User: The target is a VOC family protein from Shewanella, or possibly one domain of it: MKLNLLGLDHIVLLCADVGVMEHFYVEVLGCSVARRTESLLQLRAGTALIDLKPATFLPAQSRLDHFCLQYQPVAEQALLAHLDAHKVPRGEFESRFGAQGQGLSLYIQDPEGNRIELKPSSGA

The starting nanobody, numbered sequentially along its chain, is: QVQLVESGGGLVQAGGSLRLSCAASGFDILYSRSYWYRQAPGKEREWVAAISAGGGYTEYADSVKGRFTISRDNAKNTVYLQMNSLKPEDTAVYYCYVFGVGDYWGQGTQVTVSA

Model: All the structures and binding outcomes discussed here come from a model, and none is an experimental measurement.

User: What does A53→H do in the nanobody's CDR2?

Model: Computed binding goes down. The alanine rests against the target's E112, and histidine keeps that contact while adding a hydrogen bond to the E112 backbone. The contacts alone do not explain the loss, though the larger, polar ring may be costly to accommodate. The starting design remains the parent.

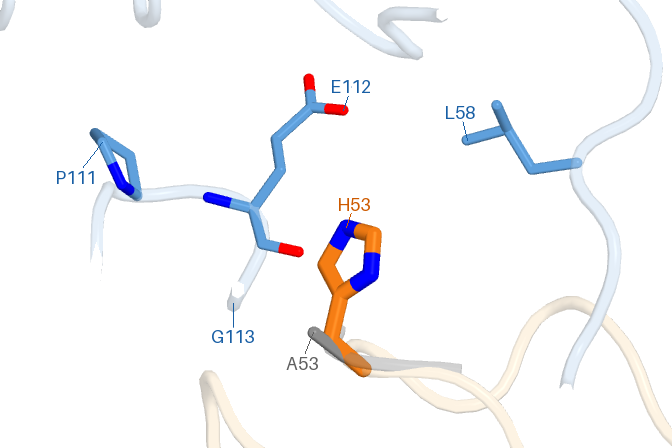
A53→H near the target's P111, E112 and G113, with the old side chain in gray, the new one in orange and target residues in blue. These views use one predicted model apiece and draw its polar contacts as dashes; the description keeps to bonds found in a majority of the models.

User: How does Y35→F in CDR1 fare?

Model: The modelled interface is about as good as the parent's. Both rings lie against the target's Q61, which suggests that the tyrosine hydroxyl adds little here. Y35 stays.

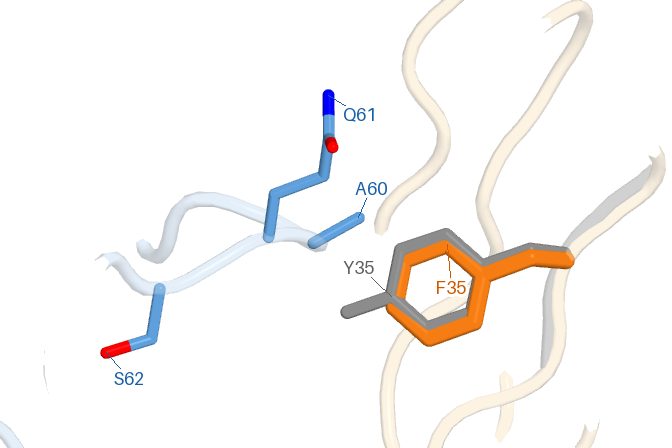
Y35→F with the target's A60, Q61 and S62.

User: What about G102→Y in CDR3?

Model: This substitution is predicted to stabilize the complex. Glycine offers only a backbone hydrogen bond to the target's R115. Tyrosine preserves it, settles against the target's G91 and Y107, and hydrogen bonds to E94 and the backbone of E92. A ring with a polar tip seems well suited to a patch offering both a packing surface and polar partners.

Elsewhere, the binder's V101 gains a backbone hydrogen bond to R115 and loses contact with the target's I108, while the binder's E59 picks up a hydrogen bond to the target's A60 backbone. This mutant becomes the parent.

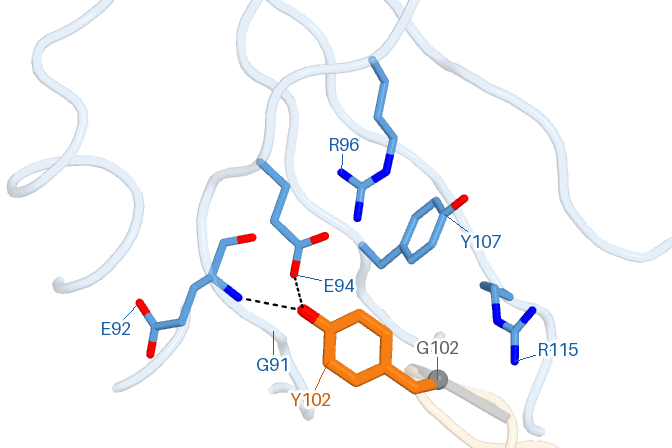
G102→Y with the target's G91, E92, E94, Y107 and R115.

User: And V101→L, next to that tyrosine?

Model: The result is a predicted loss. Valine nestles against the target's P89, R90, Y107 and Q109, with its backbone bonded to R115. Leucine retains all of this and also reaches I108. However, the binder's Y102 loses its contact with G91 and its bond to the E92 backbone, and the binder's S32 no longer bonds to Q109. The longer side chain probably nudges its neighbors out of place, so the parent keeps valine.

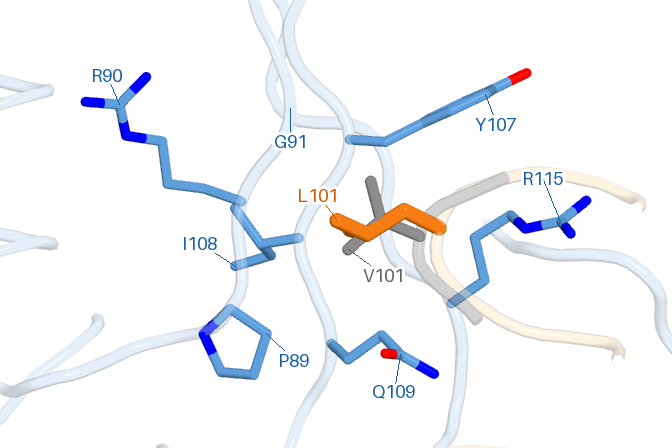
V101→L with the target's P89, R90, Y107, I108 and Q109.

User: What happens with G54→V in CDR2?

Model: The modelled interface improves. Glycine has no lasting contact with the target, whereas valine leans on the target's E112. Glutamate has a nonpolar stretch before its charged end, and covering that stretch may be the benefit. The binder's E59 loses contact with the target's P59, apparently an affordable price. The parent now carries both G54→V and G102→Y.

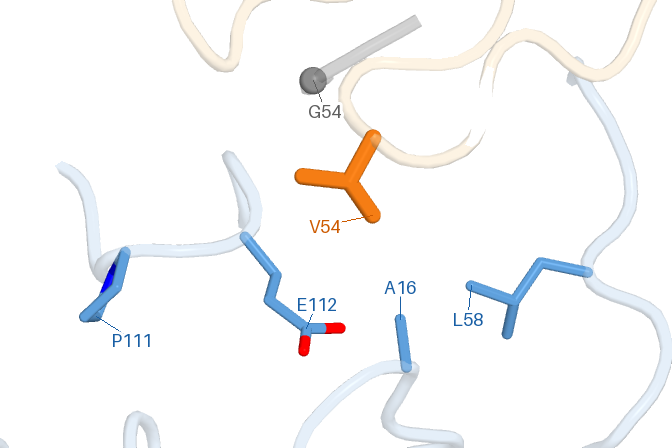
G54→V with the target's A16, L58, P111 and E112.

User: What is the effect of L30→K in CDR1?

Model: Computed binding is essentially unchanged. Neither leucine nor lysine stays in contact with the target, so the added charge has no evident partner. A hydrogen bond appears between the binder's F99 backbone and the target's Q109, without a net benefit. The substitution is not carried forward.

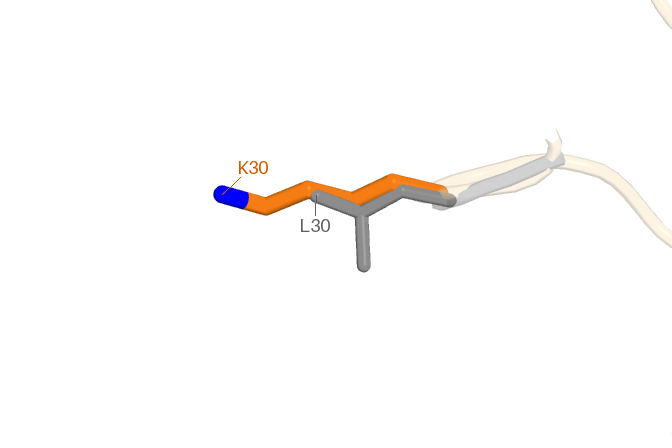
L30→K, with no target residue close enough to be drawn.

User: How about Y57→F in CDR2?

Model: It is computed to be roughly neutral. The binder's tyrosine lies along the target's F57 and L58 and hydrogen bonds to the backbone of T56. Phenylalanine cannot make that bond, but it touches the same residues, T56 included. The bond may be worth little, or the packing may make up for it. The parent retains Y57.

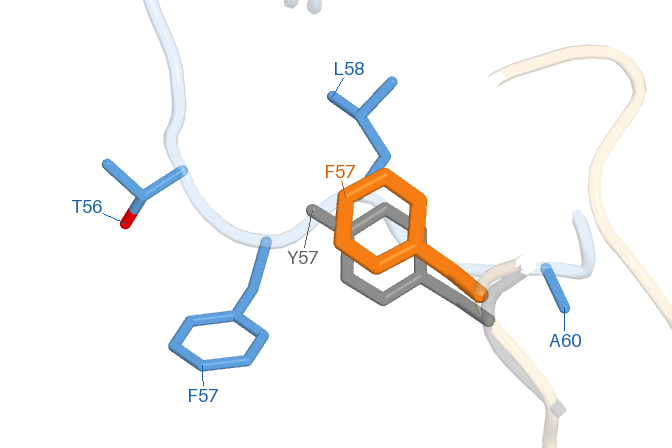
The binder's Y57→F with the target's T56, F57 and L58.

User: What does F99→L do in CDR3?

Model: The modelled interface deteriorates. Phenylalanine sits against the target's D65 and R115, while leucine only grazes these and Q109. It probably lacks the reach to engage them, and has no polar group to compensate. New contacts from the binder's R33 to the target's S62, and from the binder's A50 to the target's A60, do not offset the change. F99 stays.

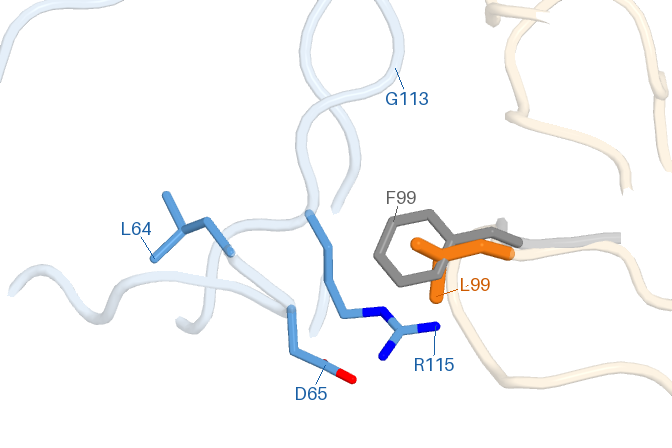
F99→L with the target's L64, D65, G113 and R115.

User: What about Y102→F?

Model: It is computed to be unfavorable. Phenylalanine still lies against the target's G91 and Y107, and the backbone bond to R115 survives, but the hydrogen bonds to E94 and the E92 backbone are gone. Since the two residues differ only by a hydroxyl, this points to a real role for that group, unlike the hydroxyls at binder positions 35 and 57. The parent is unchanged.

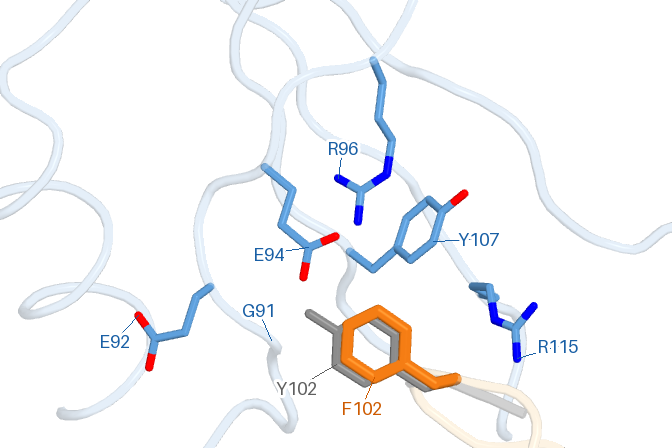
Y102→F with the target's G91, E92, E94 and Y107.

User: And Y102→H?

Model: Computed binding drops relative to the parent. Histidine keeps only the backbone hydrogen bond to the target's R115, giving up tyrosine's contacts with G91, E92, E94 and Y107. Although it is both aromatic and polar, it seems too short to span this patch. The binder's A50 gains contact with the target's A60, but that is not enough, and tyrosine stays.

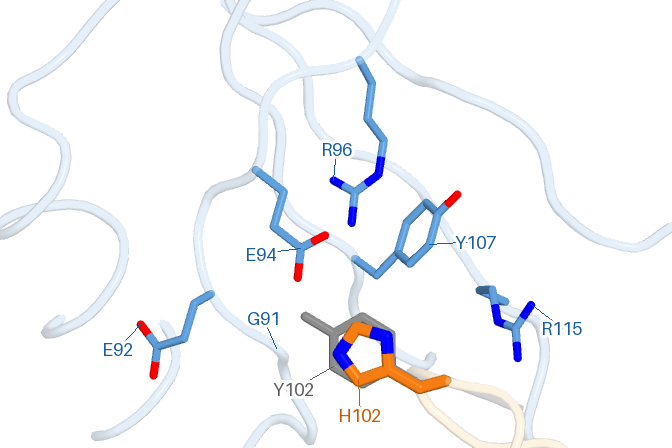
Y102→H with the target's G91, E92, E94, Y107 and R115.

User: How does the charge reversal R33→E in CDR1 turn out?

Model: It is predicted to destabilize the complex. Arginine only brushes the target's A60, Q61, S62, L64 and G113. Glutamate sits more firmly against Q61 and S62 and hydrogen bonds to the S62 backbone, while the binder's F99 gains a backbone bond to the target's Q109. These contacts do not account for the outcome. One possibility is that a negative charge is harder to accommodate here. The parent keeps R33.

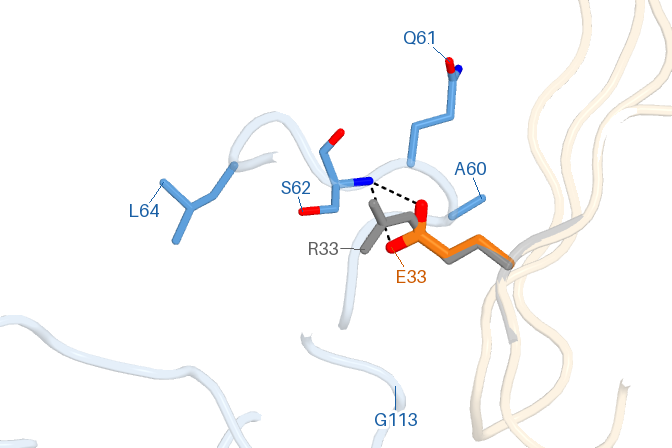
R33→E with the target's A60, Q61, S62, L64 and G113.

User: What happens with Y102→P?

Model: The predicted loss is large. Proline holds no lasting contact with the target, so tyrosine's packing and hydrogen bonds all vanish. Even the backbone bond to the target's R115 goes, which glycine, phenylalanine and histidine all maintain, and the binder's V101 loses its own backbone bond to R115.

Proline restricts the backbone and probably bends CDR3 away from the shape that holds this arginine. New contacts from V101 to the target's I108 and R115, and from the binder's F99 backbone to Q109, fall well short of compensating. The substitution is not kept.

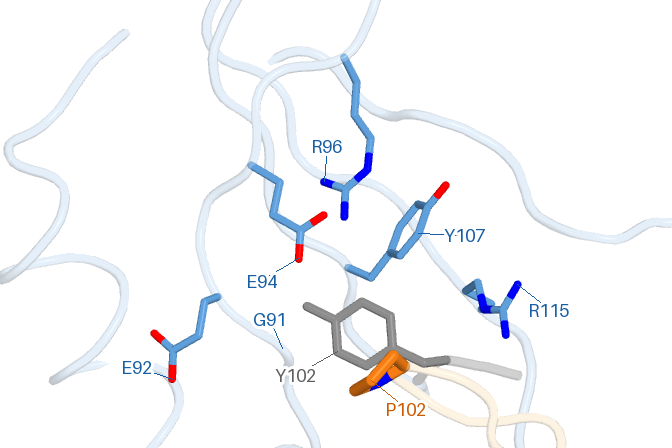
Y102→P with the target's G91, E92, E94, Y107 and R115.

User: What about D103→S in CDR3?

Model: Computed binding goes down. The aspartate forms a salt bridge with the target's R115, but also lies near the like-charged D65. Serine removes that repulsion and still hydrogen bonds to R115, and the binder's A50 gains contact with the target's A60. The salt bridge therefore appears to be worth more than the repulsion costs, and D103 stays.

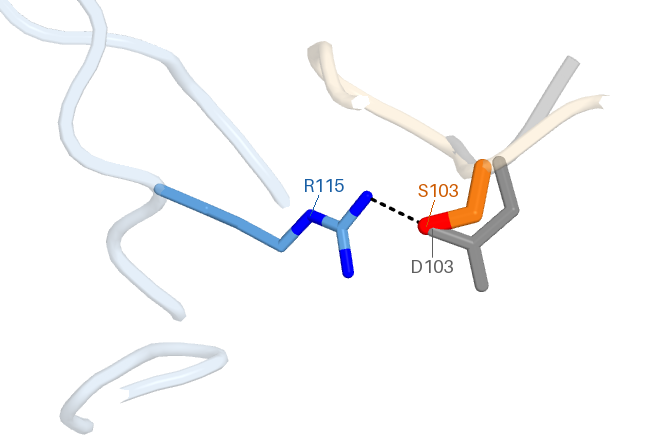
D103→S with the target's R115.

User: What does D28→T in CDR1 do?

Model: There is no appreciable predicted gain or loss. Neither aspartate nor threonine makes a persistent contact with the target, which fits the indifference to removing this charge. The parent stays as it is.

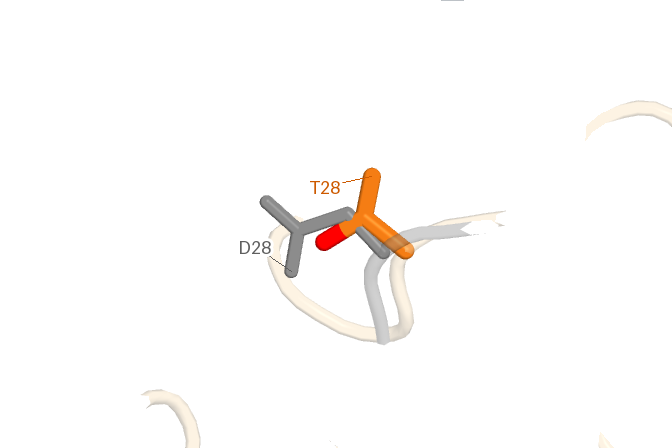
D28→T, with no target residue near enough to be shown.

User: And the binder's Y57→Q?

Model: The modelled interface holds about level. Glutamine keeps contact with the target's L58, but gives up tyrosine's contact with the target's F57 and its bond to the T56 backbone. Taken with the phenylalanine mutant, this suggests that neither the ring nor the hydroxyl is essential. All three side chains touch L58, though its importance is not tested separately. Y57 remains in the parent.

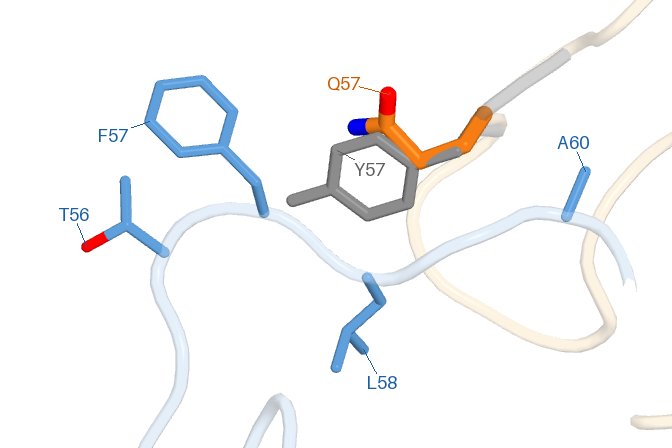
The binder's Y57→Q with the target's T56, F57 and L58.

User: How does F99→K fare?

Model: Computed binding stays about the same. Like phenylalanine, lysine lies against the target's D65 and R115, and it adds a salt bridge to D65 and hydrogen bonds to the backbones of L64 and D65. The binder's R33 also bonds to the target's A60 backbone and touches Q61, and the binder's A50 meets A60.

The cost of taking a charge out of water and placing it near R115 may cancel these additions. Phenylalanine and lysine both stay engaged with D65 and R115 where leucine does not, so reach seems to matter more than aromaticity. The parent keeps F99.

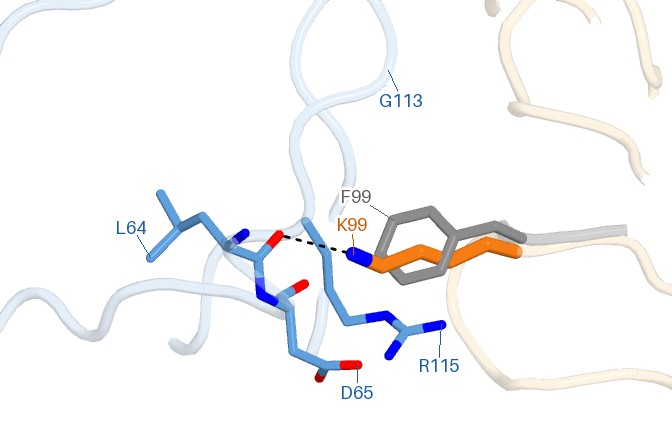
F99→K with the target's L64, D65 and R115.

User: Which design is best overall?

Model: It is the parent carrying G54→V and G102→Y. Its predicted gain over the starting nanobody is large, although the modelled interface is only moderately confident. Its sequence is: QVQLVESGGGLVQAGGSLRLSCAASGFDILYSRSYWYRQAPGKEREWVAAISAVGGYTEYADSVKGRFTISRDNAKNTVYLQMNSLKPEDTAVYYCYVFGVYDYWGQGTQVTVSA

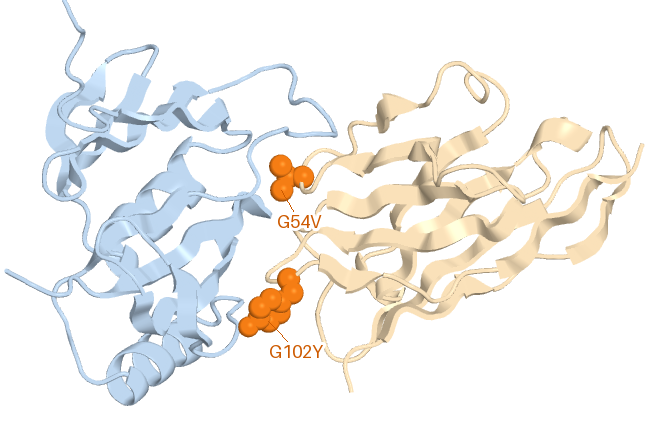
The whole final complex, with the target in pale blue, the binder in pale orange and the side chains of G54→V and G102→Y as orange spheres.

User: What does this target want from a binder?

Model: The predictions favor a CDR3 that holds the target's R115 through the backbone of binder residues 100 to 102 and a salt bridge from D103. At binder position 102 they favor tyrosine, with its ring against the target's G91 and Y107 and its hydroxyl available to E92 and E94. Position 101 suits a compact valine against the target's P89, R90, Y107 and Q109. Position 99 suits a side chain that reaches D65 and R115, either phenylalanine or lysine.

In CDR2, they favor alanine at 53 and valine at 54, near the target's E112. The binder's Y35, W47, A50, S52 and E59 gather at the target's A60 and Q61, and the binder's Y31 rests on P111. Of these, only Y35 is varied, and phenylalanine serves about as well. Binder positions 28, 30 and 57 tolerate the changes tried.

Above all, the predictions argue against proline at 102. They also disfavor phenylalanine or histidine there, leucine at 99 or 101, serine at 103, histidine at 53 and glutamate at 33. An added contact is no guarantee of a predicted gain, especially when it disturbs the contacts of a neighbor.